User: The target is a MoaD/ThiS family protein from Nitrososphaerota, possibly just one domain of it.

Target sequence: MITLKLLGSIKKYCGKESIIVHEKEIMISSIFSILYQNMSNSKHIDTENLLILINGVDLSISGNGKKIKSGDIVTIANLVHGG

Starting nanobody: EVQLVESGGGLVQPGGSLRLSCTASGMKSNPLFMGWYRQAPGNQRELAATIDSGGVTNYADSVKGRFTISRDKNTVYLQMNSLKPEDTAVYYCHLITPYGPSRVRSYWGQGTQVTVSS

Predicted complex (target, then binder):
């Protein structure tokens, strides 16, 4: 299983600290579909700057096509600041 | 600059069909994720359909079996069949791209109106 750990405003909008994904493998892009499906306030989120870490490691090598596998912990935070 | 150009909206009778398209340009990296969200008057914006870079699709329950999302390079399409009055909304193209080492950015189109009315 894959664990999405939700921090900051993402945690608030989804109403939970984590989401468990029962898949062997997903694309990083699937995270966004999962997040929007779990938003409890129905509030529209402008997510200009999201921080995404896989097992605490930054996404710098990910580009398009990076996959998330069973056992991974993905940390997601919204870093919305004016600038 | 990233730009999203939507088209294909309009007025249609219940049971009718429309095909939305959205072409993205100005990205420095290939999109991870493209999709369509919709917003009816007085409601929050909600997911309609998404497609990722690997071709994996996801649909809201309310549109499953009626809507089909597809992608050709930087253009995403939404084929909407068996339209119902409750599908009336502004439909927004949505794009997520890599932005920096651990970051992604989200971009939205200006929206295209779909009205299903007799």
């Amino acid at each position: 299983m894959i664990t999405l750990k939700l921090l900051g405003s993402i945690k608030k909008y989804c109403g939970k600290e984590s989401i468990i994904v029962h898949e062997k493998e997903i694309m990083i892009s699937s995270i966004f579909s999962i997040l929007y499906q779990n938003m409890s306030n129905s509030k529209h989120i402008d997510t200009e700057n999201l921080l995404i870490l896989i097992n605490g490691v930054d996404l710098s090598i990910s580009g398009n096509g990076k996959k998330i596998k069973s056992g991974d912990i993905v940390t997601i935070a919204n870093l919305v600041h004016g600038g | 600059e990233v730009q999203l150009v939507e088209s294909g909206g309009g007025l249609v009778q219940p049971g009718g069909s429309l095909r939305l398209s959205c072409t993205a340009s100005g990205m420095k990296s290939n999109p991870l994720f493209m999709g369509w969200y919709r917003q009816a008057p007085g409601n929050q914006r909600e997911l309609a359909a998404t497609i990722d870079s690997g071709g994996v699709t996801n649909y809201a329950d309310s549109v499953k079996g009626r809507f089909t999302i597809s992608r050709d390079k930087n253009t995403v399409y939404l084929q909407m069949n068996s339209l119902k009055p409750e599908d009336t909304a502004v439909y927004y193209c949505h794009l997520i791209t890599p932005y920096g080492p651990s970051r992604v950015r989200s971009y939205w189109g200006q929206g295209t109106q779909v009205t299903v009315s007799s």

Where is the site?

Reply: It spans the target's helical stretch from Ile28 to Gln37, the strand from Asn49 to Leu53, and nearby loops. Numbering is sequential along each chain, not by an antibody scheme. Nothing here is measured: all structures and outcomes are predictions. Each candidate adds nanobody mutations to the reference, the best design so far, and is compared with it.

User: What does Phe33Lys in CDR1 do?

Reply: It ranks lower than the starting design, which remains the reference. Phe33 lies against target Ser29, Phe32 and Ser33, whereas the lysine candidate has no reliable pose. A charge may be unwelcome beside the target's aromatic ring.

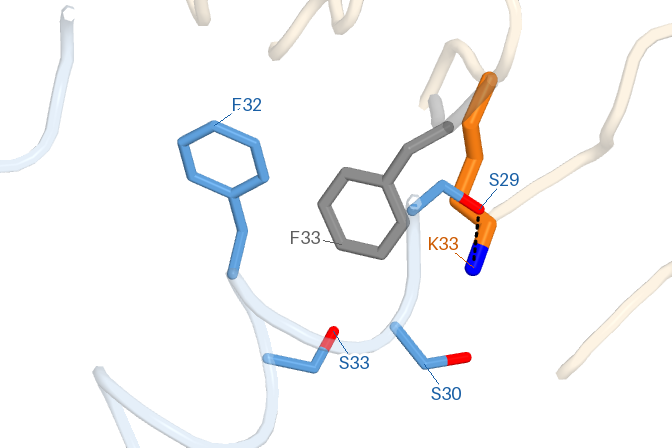
Phe33Lys near target Ser29, Ser30, Phe32 and Ser33, with the old side chain gray, the new one orange and target residues blue. Dashes in these pictures mark polar contacts in a single prediction; some don't hold up in repeat predictions, and the text doesn't count them.

User: And Ser29Phe with Phe33Asn, both in CDR1?

Reply: This pair is predicted to boost binding and becomes the reference. Nanobody Ser29 has no lasting contact, but Phe29 reaches target Ser62. Asn33 only grazes the residues that Phe33 covers. The gain could come from the new ring, the smaller residue at 33, or both.

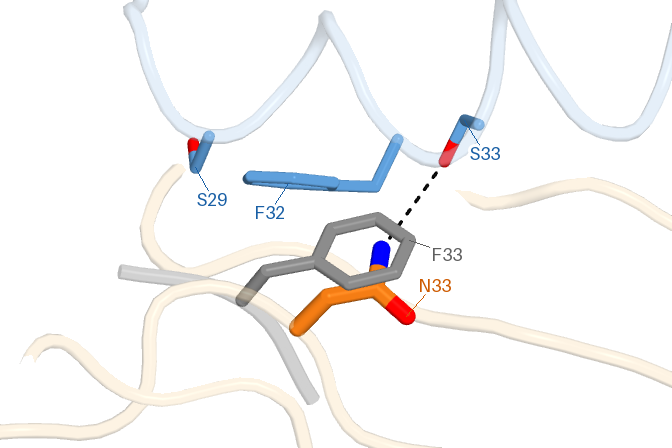
Phe33Asn beside target Ser29, Phe32 and Ser33.

User: What about Asn33Tyr, Asn58Gln and Pro98Ile, one in each CDR?

Reply: That candidate ranks far lower. In the reference, Asn33 and Asn58 skim the target's helix, while Pro98 rests against target Ile61 and Ser62. With no dependable pose for the candidate, the cause is unclear.

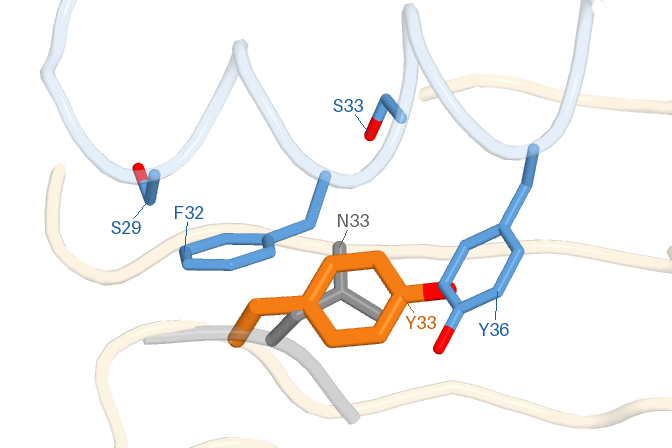
Asn33Tyr with target Ser29, Phe32, Ser33 and Tyr36.

User: Ser53Gly in CDR2 with Ser102Asn in CDR3?

Reply: A weaker binder is expected. Nanobody Ser53 hydrogen-bonds to target Ser29. Ser102 pairs its backbone with target Ile52, and also bonds to Asp58 and the backbones of Ile52 and Leu59. The candidate's pose is uncertain, but losing either hydroxyl could matter.

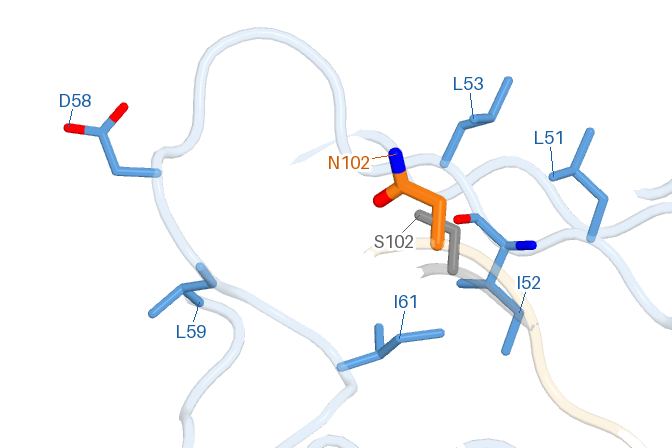
Ser102Asn among target Ile52, Asp58, Leu59 and their neighbors.

User: How does Ser102Thr fare alone?

Reply: It is predicted to bind much more weakly, and no trustworthy pose emerges. Threonine keeps the hydroxyl but adds a methyl group. That suggests the space between target Ile52, Asp58 and Leu59 suits only a small, unbranched side chain.

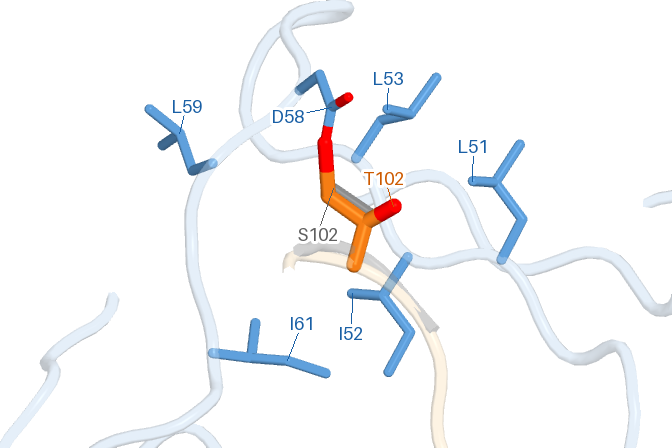
Ser102Thr with target Leu51, Ile52, Asp58 and Leu59.

User: And Asn58Asp in CDR2?

Reply: This mutation is predicted to diminish binding sharply. Asn58 just brushes target Ser33 and Gln37, yet the aspartate candidate has no settled pose. Since the shapes are similar, the likely problem is a negative charge against this uncharged patch.

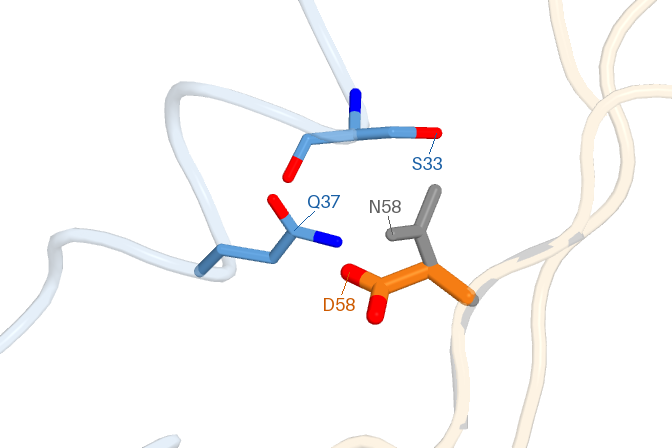
Asn58Asp, laid onto the earlier design's pose, near target Ser33 and Gln37.

User: What happens with Tyr99Trp in CDR3?

Reply: It ranks lower. Tyr99 hydrogen-bonds to target Asn49, while tryptophan finds no consistent partner. Nanobody Val104 also loses contact with target Ile61. Tyrosine's polar tip may matter more here than ring size.

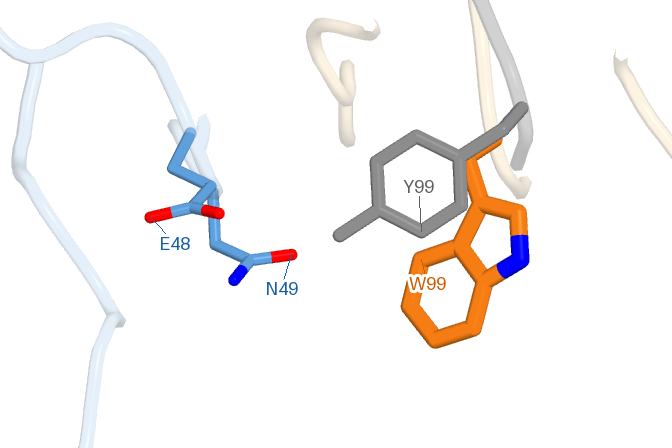
Tyr99Trp beside target Glu48 and Asn49.

User: Ser53Lys in CDR2 with Arg105Tyr in CDR3?

Reply: The result is expected to be a much weaker binder, with no reliable pose. The pair replaces the serine that bonds to target Ser29 and the arginine lying against Glu48. Losing a positive charge near that acid could hurt, but neither mutation is isolated.

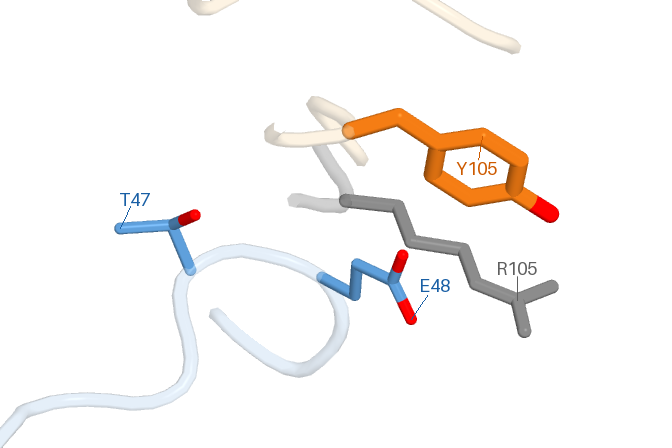
Arg105Tyr near target Thr47 and Glu48.

User: What about Asn33Leu?

Reply: It ranks below the reference. Asn33 sits lightly against target Ser29, Phe32 and Ser33, and the leucine candidate cannot be placed with confidence. Despite the nearby ring, simply making this position hydrophobic does not seem to help.

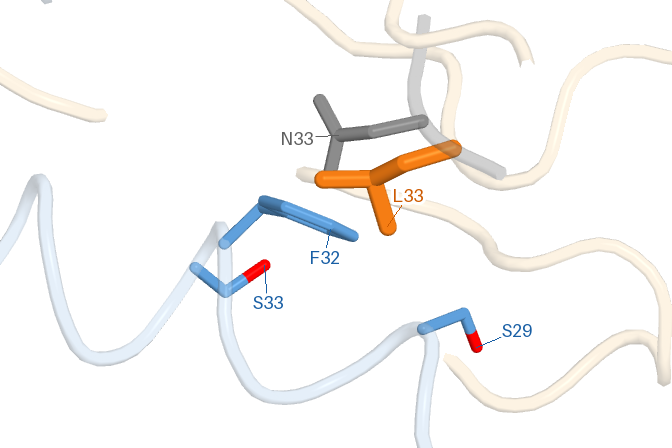
Asn33Leu with target Ser29, Phe32 and Ser33.

User: Gly100Ser and Pro101Ala, in CDR3?

Reply: Together they are predicted to diminish binding, and the pose is uncertain. Gly100 has no steady partner, and Pro101 only skims target Asp58, Leu59 and Ser60. Glycine and proline often shape turns, so they may serve to position Ser102.

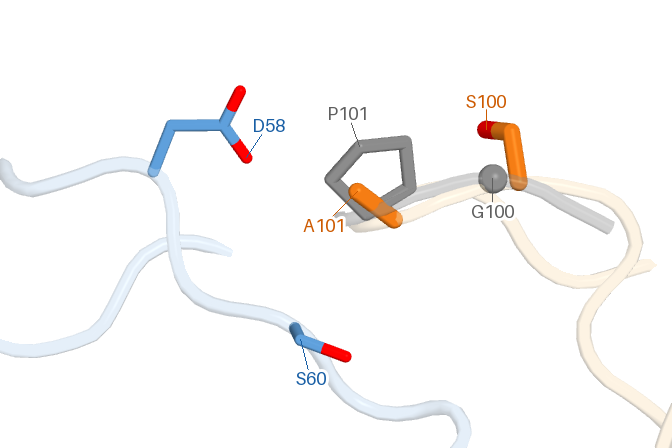
Pro101Ala and Gly100Ser near target Asp58 and Ser60.

User: And Pro101Gly alone?

Reply: Its predicted binding is weaker, again without a dependable pose. Proline's light contacts explain little. Both glycine and alanine lack its backbone restraint, which fits a role in holding the loop's shape.

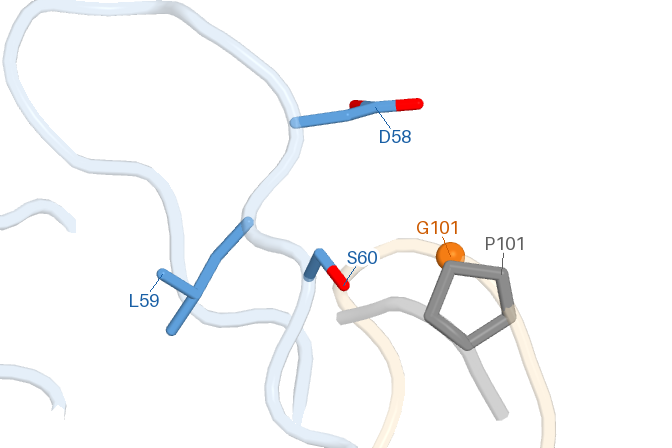
Pro101Gly beside target Asp58, Leu59 and Ser60.

User: What do Gly54Glu, Val56Thr and Asn58Val do in CDR2?

Reply: This candidate ranks far higher and becomes the reference. Gly54 only grazes target Ser29, while Glu54 lies against Met27. Thr56 reaches target Ser33, where Val56 has no stable contact. Val58 turns a glancing touch into packing with Ser33, Tyr36 and Gln37.

Elsewhere, framework Tyr37 meets target His44, framework Leu47 pairs backbones with Lys43, and nanobody His94 bonds to Thr47. A compact, nonpolar residue at 58 may seat the nanobody better on the helix, consistent with the aspartate and glutamine candidates, but the credit belongs to the group.

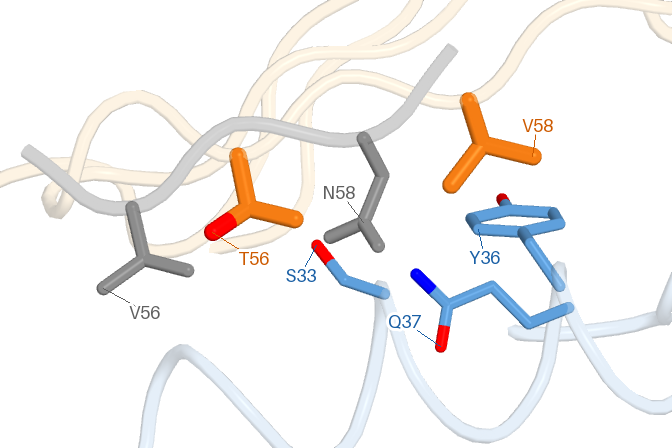
Asn58Val and Val56Thr with target Ser33, Tyr36 and Gln37.

User: Tyr99Asp with Arg103Tyr, in CDR3?

Reply: Predicted binding is far weaker, with no credible pose. In the reference, Tyr99 bonds to target Asn49, while Arg103 lies along Leu51 and Leu79 and bonds to the backbone of Gly83. The candidate is also more negative near an acidic region, which may contribute.

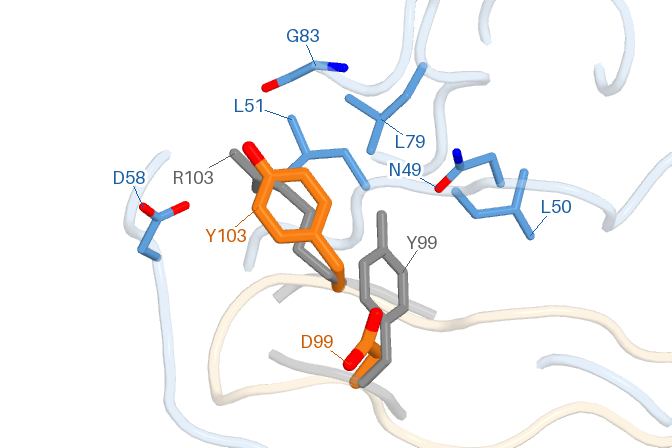
Arg103Tyr and Tyr99Asp, laid onto the earlier design's pose, near target Asn49, Leu51, Leu79 and Gly83.

User: How about Pro98Phe in CDR3?

Reply: It is predicted to bind more tightly and becomes the reference. Pro98 hardly reaches target Ile61, whereas the ring nestles against Ile28, Leu59 and Gly63. Covering this hydrophobic patch apparently outweighs losing nanobody Asp52's contact with target Ser29 and Ser106's backbone bond with Glu48. The earlier isoleucine came with other mutations, so it says little about this position.

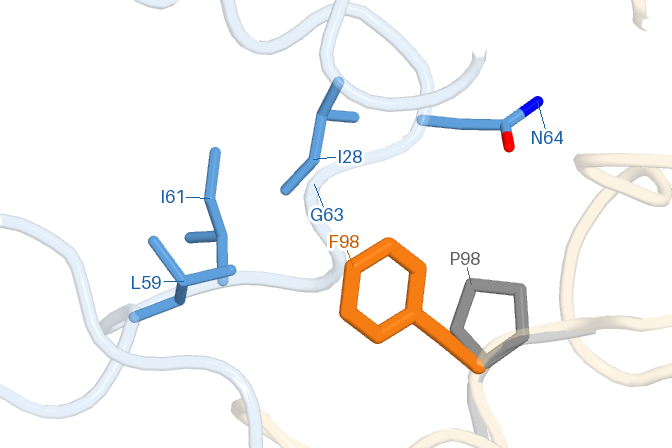
Pro98Phe among target Ile28, Leu59, Ile61, Gly63 and Asn64.

User: And Tyr99Pro with Arg105Leu?

Reply: They rank much lower and yield no reliable pose. Proline cannot supply tyrosine's bond to target Asn49 and may distort the loop. Arg105 only brushes target Thr47, Glu48 and Asn49, though its charge may still be useful.

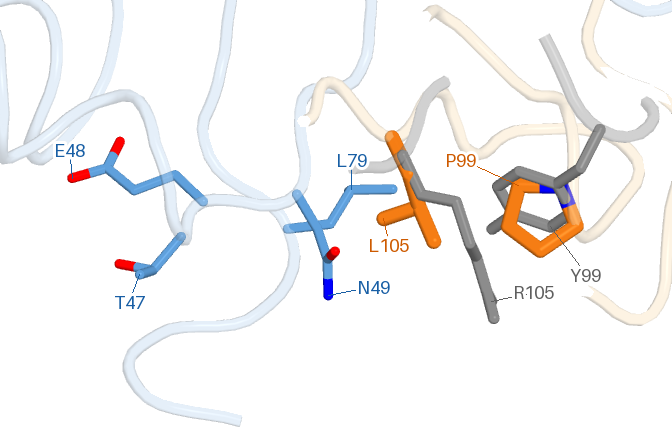
Arg105Leu and Tyr99Pro near target Thr47, Glu48, Asn49 and Leu79.

User: What does Thr50Ile in CDR2 do?

Reply: It is expected to be a weaker binder. Both side chains touch target Tyr36, and the candidate even gains packing between nanobody Tyr99 and target Asn49 and restores Ser106's backbone bond to Glu48. The contacts do not explain the drop.

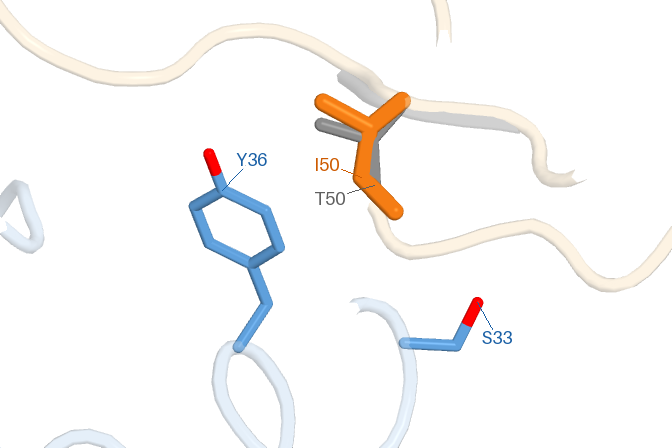
Thr50Ile beside target Ser33 and Tyr36.

User: Asp52Phe, Ser53Gln and Ser102Arg together?

Reply: They are predicted to diminish binding greatly. Phe52 trades a hydrogen bond to target Ser33 for packing with Phe32, Ser33 and Tyr36. Gln53 touches Met27 instead of bonding to Ser29. Arg102 keeps only the backbone pairing with Ile52, losing serine's other links to Ile52, Asp58 and Leu59.

Nanobody Glu54 gains bonds to target Ser29 and touches Ser30, but Asn33 leaves target Phe32, and framework Glu46 loses its salt bridge to Lys43. The new contacts seem a poor exchange, though no single mutation can be blamed.

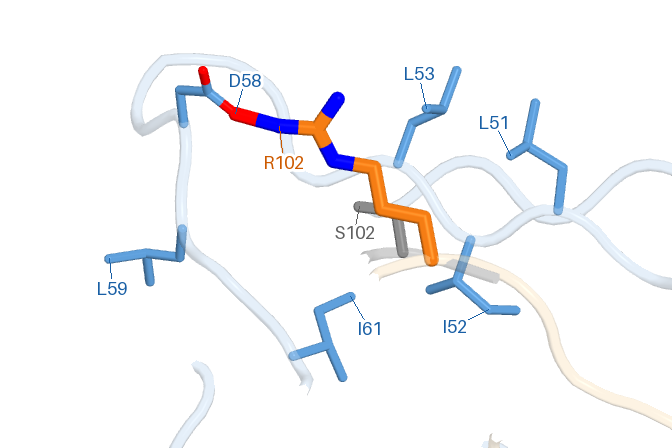
Ser102Arg with target Ile52, Asp58, Leu59 and their neighbors.

User: What about Pro31Ser in CDR1?

Reply: It ranks lower. Pro31 scarcely meets target Asn64, while Ser31 forms a backbone hydrogen bond to it. That does not account for the result; lost loop rigidity is one possibility.

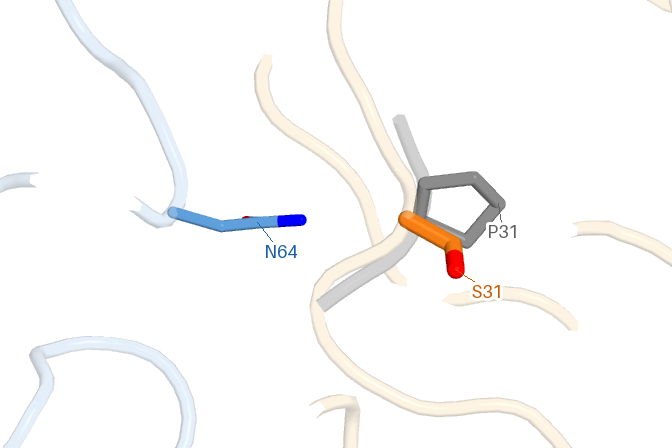
Pro31Ser beside target Asn64.

User: And Asn33Gly in CDR1 with Ile96Arg in CDR3?

Reply: Expect a far weaker binder. Glycine gives up Asn33's contact with target Phe32. Ile96 sits against target Phe32, Tyr36 and Thr47; arginine keeps only Phe32 of these and reaches Asp46, bonding to its backbone. Nanobody Tyr37, Leu47 and Tyr99 lose their links to target His44, Lys43 and Asn49, respectively. A long, charged residue may fit poorly between the aromatic rings, but the glycine could also contribute.

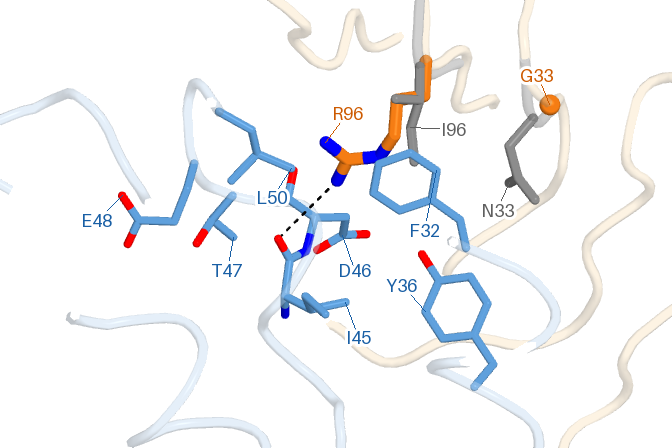
Ile96Arg and Asn33Gly near target Phe32, Tyr36, Asp46 and Thr47.

User: Which design is best overall?

Reply: The one carrying Ser29Phe, Phe33Asn, Gly54Glu, Val56Thr, Asn58Val and Pro98Phe. It ranks far higher than the start, and its predicted interface is confident.

Final sequence: EVQLVESGGGLVQPGGSLRLSCTASGMKFNPLNMGWYRQAPGNQRELAATIDSEGTTVYADSVKGRFTISRDKNTVYLQMNSLKPEDTAVYYCHLITFYGPSRVRSYWGQGTQVTVSS

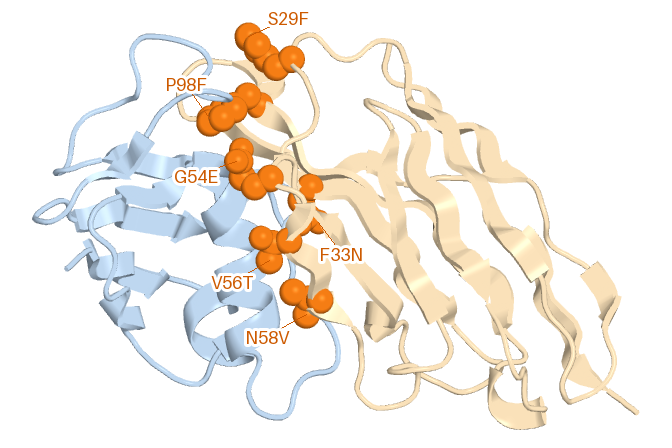
The whole final complex, with the target pale blue, the nanobody pale orange and side chains that differ from the start as orange spheres.

User: So what does this target want from a binder?

Reply: The predictions favor compact nonpolar residues against its helix, with nanobody Ile96 at target Phe32 and Tyr36, and Val58 at Ser33, Tyr36 and Gln37. Small polar residues complete that face: Asn33, Thr50, Asp52, Ser53 and Thr56, with Glu54 reaching target Met27. An aromatic ring at nanobody position 98 suits the patch around target Ile28 and Leu59, and Phe29 adds contact with Ser62.

Along the target's strand, they favor backbone pairing through nanobody Ser102 and Val104, serine itself at 102, and Tyr99 bonding to target Asn49. The framework extends the interface to target Lys43, His44 and Glu48.

They disfavor larger side chains at nanobody position 102, aspartate at 58, lysine or leucine at 33, isoleucine at 50, and replacing Pro31 or Pro101. Arginine at 96 and losing Arg103 or Arg105 also look risky, though those mutations appear only in combinations.